Interviewer: What is the target, and where does the binder sit?

Designer: It is a TetR/AcrR family transcriptional regulator from Streptomyces. A 75-residue minibinder lies against a mostly helical site that mixes hydrophobic and charged side chains. Every structure and outcome here is predicted, not measured.

Interviewer: The target sequence is: MLGVAGGARAGIGKGTVFRHFPTKEDLFAAIISEEIDGLVTVGRQQADQADADAALLQFMSAGVELYANNRALAEALRMVSDVRHPEIQAGQEQLIATAESLARRAQRDGSLRADLNGQDVMLLICGVYYTAAPLLAADPSAWRRYLRLTFDGMCATGTGPLPPALVHNSLLPTIR

The starting binder is: MSEEKKKKFLSYLAKFHGEIKGDPEYRKRIKEEFGDPEEFERAMELMEKIIATEDPEDIEEFLQIMKKYPAIVYQ

Here is the predicted structure of the unmutated complex.
Amino acid sequence: MLGVAGGARAGIGKGTVFRHFPTKEDLFAAIISEEIDGLVTVGRQQADQADADAALLQFMSAGVELYANNRALAEALRMVSDVRHPEIQAGQEQLIATAESLARRAQRDGSLRADLNGQDVMLLICGVYYTAAPLLAADPSAWRRYLRLTFDGMCATGTGPLPPALVHNSLLPTIR
Amino acid sequence: MSEEKKKKFLSYLAKFHGEIKGDPEYRKRIKEEFGDPEEFERAMELMEKIIATEDPEDIEEFLQIMKKYPAIVYQ
Repeated sequence: MLGVAGGARAGIGKGTVFRHFPTKEDLFAAIISEEIDGLVTVGRQQADQADADAALLQFMSAGVELYANNRALAEALRMVSDVRHPEIQAGQEQLIATAESLARRAQRDGSLRADLNGQDVMLLICGVYYTAAPLLAADPSAWRRYLRLTFDGMCATGTGPLPPALVHNSLLPTIR
Repeated sequence: MSEEKKKKFLSYLAKFHGEIKGDPEYRKRIKEEFGDPEEFERAMELMEKIIATEDPEDIEEFLQIMKKYPAIVYQ
């Protein structure tokens, strides 16, 4: 006899197989992972763009737009959930690597601040989205203003070095 | 969607659908998490169709519905 109703009995606290219904979490992780892969693909396609600034900006624009158009993704990534799926973590690592490659290309061309890394790019994409999020009901394109401001700041010259990065290899605390 | 990811998605979808179908209290909870009864019923219908046929248009419609529901984050 299957423990199909085992979810109701999951309160026994064994911690091994009592969570048969975590299939919801696996399904949503698969859905979210597909969205992340799409953004990775967009970033890799920017390798064909001759203008390194345009390539990075286009990747960042696609990232902010994805958050703006995918409420489930935005909510899943915004909440510091105890549930961390390996496929989502792998996808996040690929996004950081993609952003790093685009940023280094723009740095080699001299158009982007030398002291930014791929993690900075991904944090700024999230920051632009959350800055604009309260405005999106009234103006779905409101994030474009803040992306431009952010990107111009990333390309600014003569402003002196940034404080050292305090972020280690993970965006998450010690929950890895 | 790669072939490996598609296989995982279909496997998880079939298990999730079976869990809902076999447990009325769980079904009620998931329906409440959607908040929109019509989209919940459509999602249930799509899961059955996808299990039977793997029709890409049905998969795409299902994915578009699921993206709208912050109920994912109530966990």

Each trial edits the best design so far, called the template. How do the binder edits Lys67→His and Val73→Leu fare together?

Designer: They rank about the same, so the template stays. In binder helix 4, His67 replaces lysine's salt bridge to target Glu35 with hydrogen bonds to Glu35 and Asn70. Leu73 rests against target Phe28 and Ala72, whereas valine only grazes Ala72 and Ala76. Gains and losses may cancel, but the edits cannot be separated.

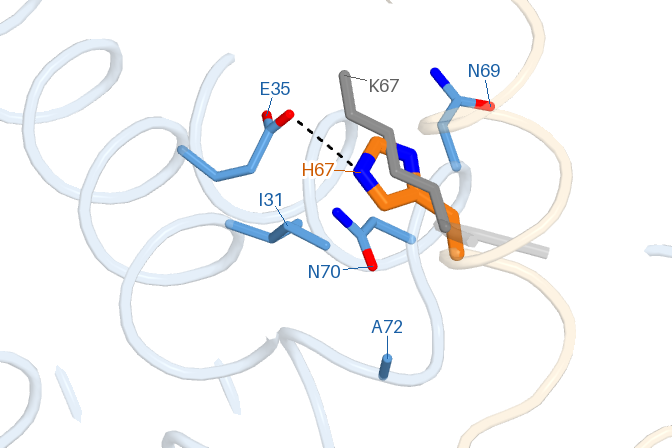
Lys67→His, with the old side chain gray, the new one orange, and target Ile31, Glu35, Asn69, Asn70 and Ala72 blue. Each close-up shows one of several predicted models, with close polar atoms joined by dashes; a bond that most other predictions lack is treated as absent in the text.

Interviewer: What about Glu19→Tyr, in helix 1?

Designer: It ranks far worse and is dropped. Glu19 lies against target Phe21 and Thr23 and hydrogen-bonds to the threonine. With tyrosine, the binder cannot be placed reliably, so a lost hydrogen bond or a crowded ring is only a guess at the cause.

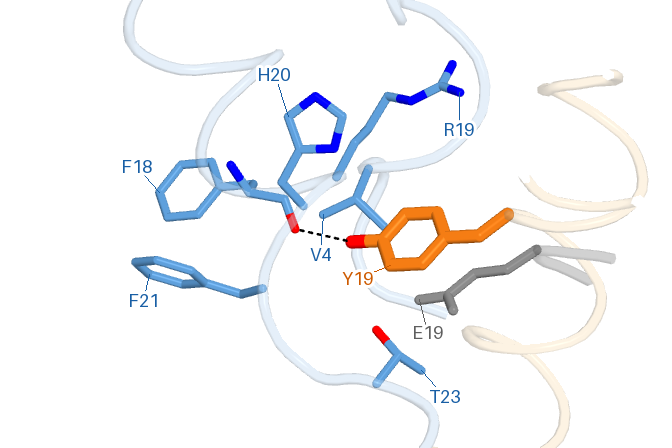
Glu19→Tyr, with target residues including Phe21 and Thr23.

Interviewer: And Tyr12→His, in the same helix?

Designer: It is predicted to be harmless, but offers no gain and is not kept. The smaller ring still meets target Asp26 and Leu27 while giving up Ala30, which suggests that the Ala30 contact is dispensable.

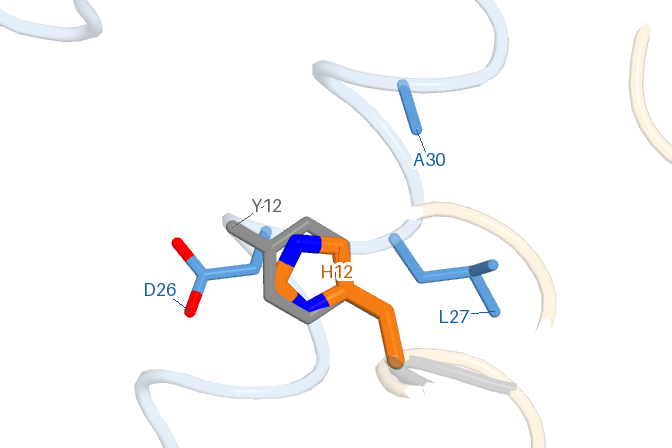
Tyr12→His beside target Asp26, Leu27 and Ala30, with the old binder laid onto the new pose.

Interviewer: What does Pro70→Ile do in helix 4?

Designer: It outperforms the template in silico and replaces it. Proline touches target Arg71, whereas isoleucine settles against Phe28, Ile31 and Ala72. The pose shifts, and binder Tyr69 also reaches target Phe28. A branched hydrocarbon probably suits this hydrophobic patch, and removing proline may also ease a constraint on the helix.

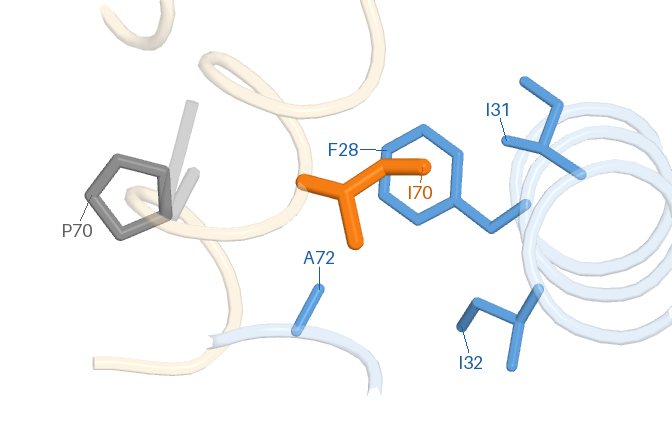
Pro70→Ile among target Phe28, Ile31, Ile32 and Ala72, with the old binder laid onto the new pose.

Interviewer: How does Phe16→Trp do in helix 1?

Designer: It is computed to be neutral, so Phe16 stays. Either ring lies against target Lys24 and Leu27, and the larger one finds no new partner.

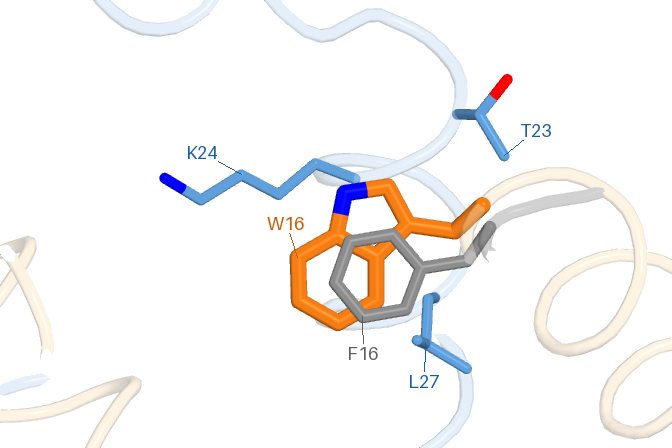
Phe16→Trp beside target Thr23, Lys24 and Leu27.

Interviewer: What happens when Tyr12→His is paired with Leu63→Lys?

Designer: The pair is predicted to improve binding, and both edits join the template. His12 again keeps target Asp26 and Leu27 and loses Ala30. In helix 4, position 63 trades leucine's contact with target Ile31 for a salt bridge to Glu34. Elsewhere, binder Phe62, Lys67 and Ile70 pick up target Leu27, Ile31 and Ile32, respectively. A positive charge plausibly suits this acidic stretch, and His12 alone is neutral on the starting binder. Still, no trial isolates Lys63, so the credit belongs to the pair.

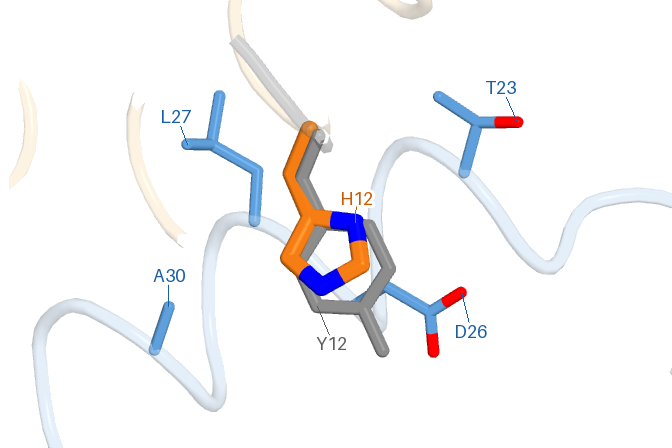
Tyr12→His with target Thr23, Asp26, Leu27 and Ala30.

Interviewer: What comes of Tyr69→Met, in helix 4?

Designer: The ranking hardly moves, and the template is unchanged. Tyrosine touches target Lys24 and Phe28. Methionine retains only Phe28, while binder Lys67 gains contact with target Ala72.

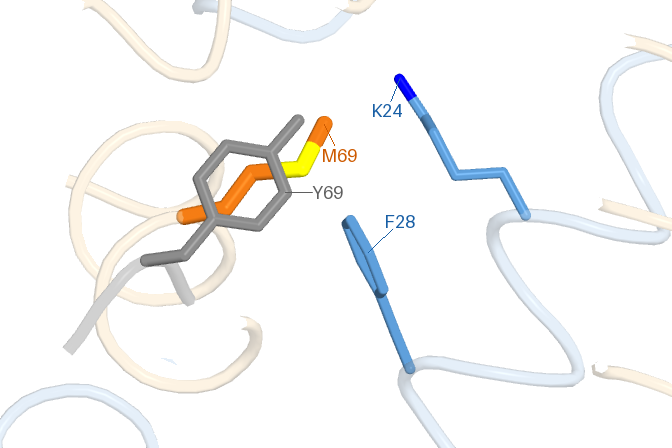
Tyr69→Met beside target Lys24 and Phe28.

Interviewer: And Tyr69→Leu?

Designer: This too is predicted to be harmless, and Tyr69 remains. Leucine likewise holds target Phe28 and loses Lys24, with binder Lys67 again reaching target Ala72. Apparently several sizeable hydrophobic side chains serve at position 69, aromatic or not.

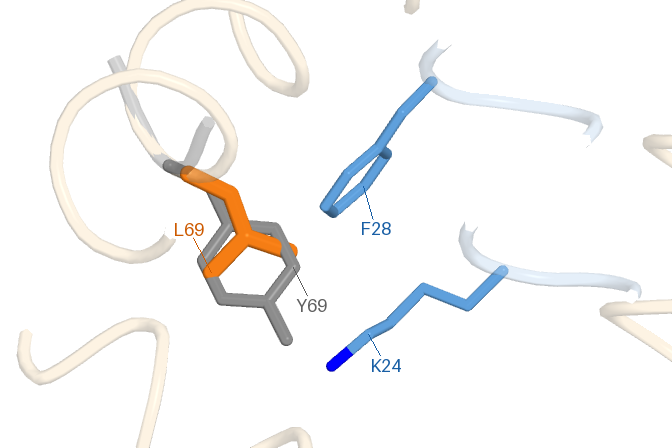
Tyr69→Leu beside target Lys24 and Phe28.

Interviewer: How does Lys67→Tyr fare?

Designer: It is computed to be favorable and enters the template. Tyrosine preserves lysine's contacts with target Ile31, Glu35 and Asn70, exchanges the Glu35 salt bridge for a hydrogen bond, and extends to Ala72 and Leu73. The likely advantage is a broad ring that covers hydrophobic surface while still offering a polar group.

Its neighbors adjust too. Binder Gln64 gains a hydrogen bond to target Asn70, binder Ile70 leaves target Ile31 and Ala72 for Ala76, and binder Ala71 moves from target Arg71 to Glu75.

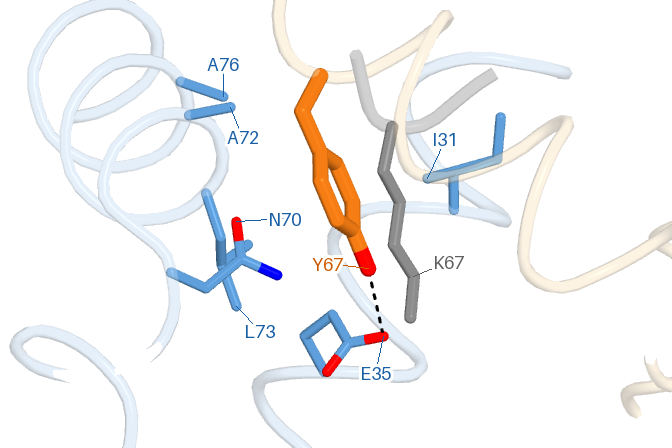
Lys67→Tyr among target Ile31, Glu35, Asn70, Ala72, Leu73 and Ala76.

Interviewer: What about Arg29→Lys, in helix 2?

Designer: It ranks about level with the template and is not adopted. Arginine has no consistent partner on the target. Lysine ends up near target Lys24, but the meeting of like charges carries no evident cost here.

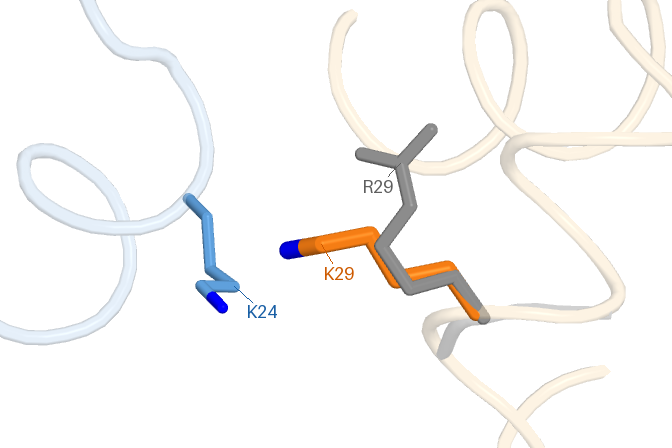
Arg29→Lys near target Lys24, with the old binder laid onto the new pose.

Interviewer: What do Lys5→Gly and Lys15→Tyr do together in helix 1?

Designer: They are computed to be neutral, so neither is carried forward. Glycine gives up the salt bridge to target Asp37 and merely brushes Glu34. Tyr15 rests on target Pro22, replacing lysine's faint contact with Thr23, and binder Glu19 loses its packing against target Thr23. The new contact may offset the losses, or all may matter little.

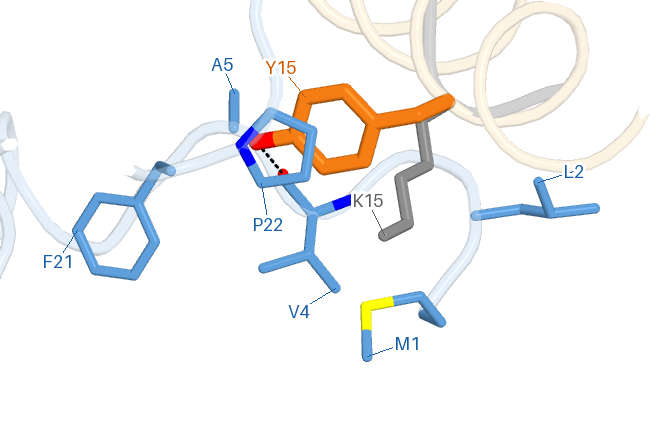
Lys15→Tyr with target residues including Phe21 and Pro22, the old binder laid onto the new pose.

Interviewer: And Tyr74→Lys, in helix 4?

Designer: That edit underperforms in silico, so Tyr74 stays. The ring lies against target Phe28, Met79, Val80 and Val83. Lysine keeps Phe28 and Met79 and adds a salt bridge to target Glu25, but loses the valines. The charge pair seemingly cannot repay the lost hydrophobic packing.

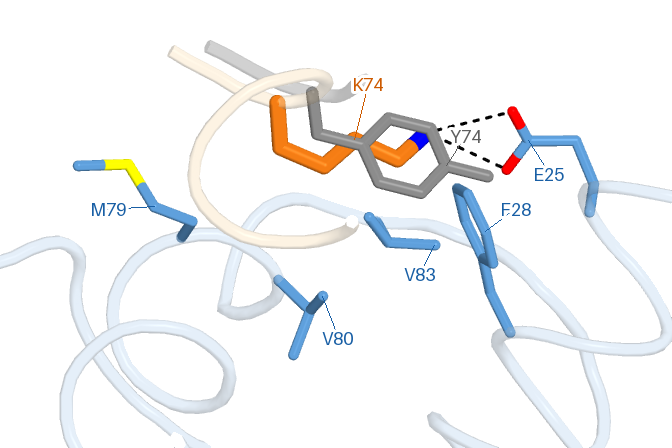
Tyr74→Lys among target Glu25, Phe28, Met79, Val80 and Val83.

Interviewer: What happens with Tyr67→Ala?

Designer: It is predicted to impair binding severely and is dropped. Alanine still touches target Ala72 and Leu73, but loses Ile31, Asn70 and Glu35, including the hydrogen bond. A methyl group is presumably too short to span this surface.

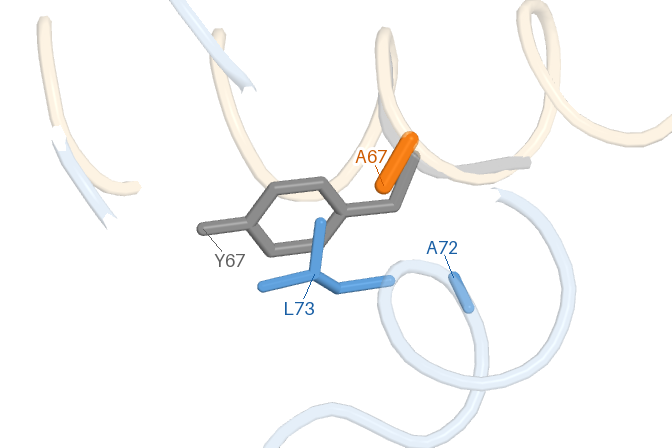
Tyr67→Ala beside target Ala72 and Leu73, with the old binder laid onto the new pose.

Interviewer: How about Met1→Asn, in the binder's opening loop?

Designer: It ranks much the same, and the template keeps Met1. Methionine lies against target Glu34 and makes a backbone hydrogen bond with it, while asparagine forms no lasting contact. Those terminal interactions appear to contribute little.

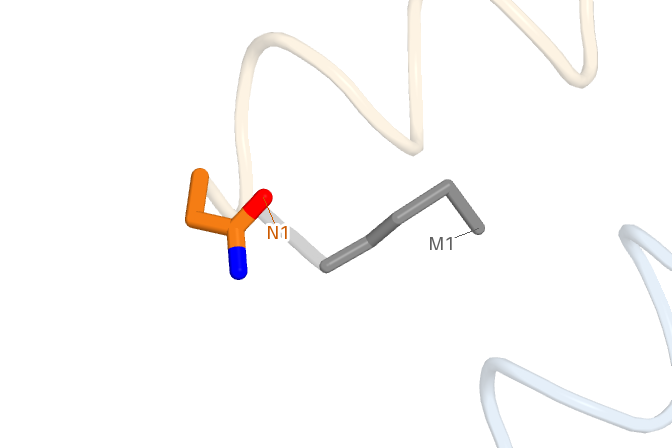
Met1→Asn, with the old binder laid onto the new pose and no target residue close enough to draw.

Interviewer: And Tyr67→Val?

Designer: It is computed to be strongly unfavorable, so tyrosine stays. Like alanine, valine reaches only target Ala72 and Leu73, leaving Ile31, Glu35 and Asn70. Hydrophobic character alone seems insufficient. Lysine and histidine engage Glu35 and Asn70, the short side chains engage Leu73, and only tyrosine, of those tried, does both.

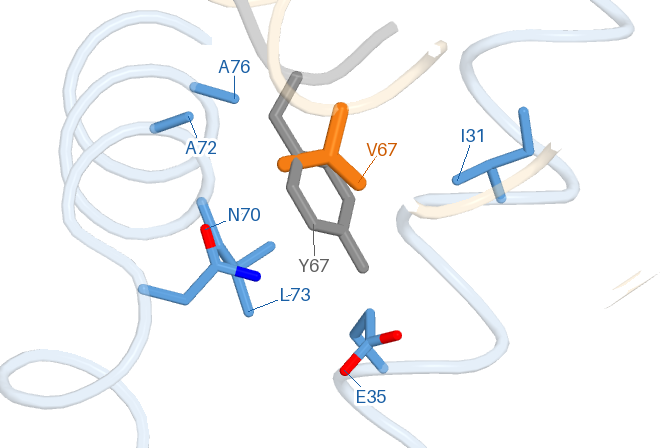
Tyr67→Val among target Ile31, Glu35, Asn70, Ala72, Leu73 and Ala76.

Interviewer: Which design is best overall?

Designer: The one carrying Tyr12→His, Leu63→Lys, Lys67→Tyr and Pro70→Ile. It ranks far better than the start, and its interface is predicted with confidence.

Its sequence is: MSEEKKKKFLSHLAKFHGEIKGDPEYRKRIKEEFGDPEEFERAMELMEKIIATEDPEDIEEFKQIMYKYIAIVYQ

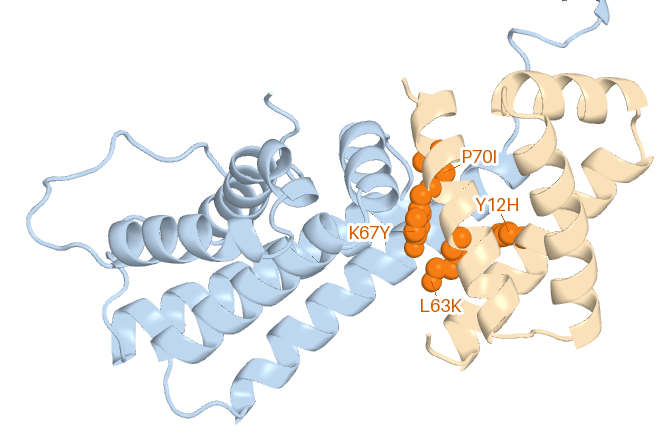
The whole final complex, with the target pale blue, the binder pale orange, and side chains that differ from the start as orange spheres.

Interviewer: So what does this target want from a binder?

Designer: The predictions favor a helix 4 that covers the hydrophobic surface around target Phe28 and Ile31. That means a branched hydrophobic residue at binder position 70, a ring at 74 reaching target Val80 and Val83, and tyrosine at 67 to combine broad packing with a hydrogen bond to target Glu35. Position 69 accepts tyrosine, methionine or leucine. Binder Lys63, favored together with His12, faces the acidic edge and pairs with target Glu35 in the final model.

In helix 1, the rings at positions 9, 12 and 16 gather around target Leu27, with some latitude in ring size at 12 and 16. The predictions favor keeping binder Glu19, which hydrogen-bonds to target Thr23. They argue against tyrosine at 19, short side chains at 67, and trading the ring at 74 for lysine, even with a salt bridge in return.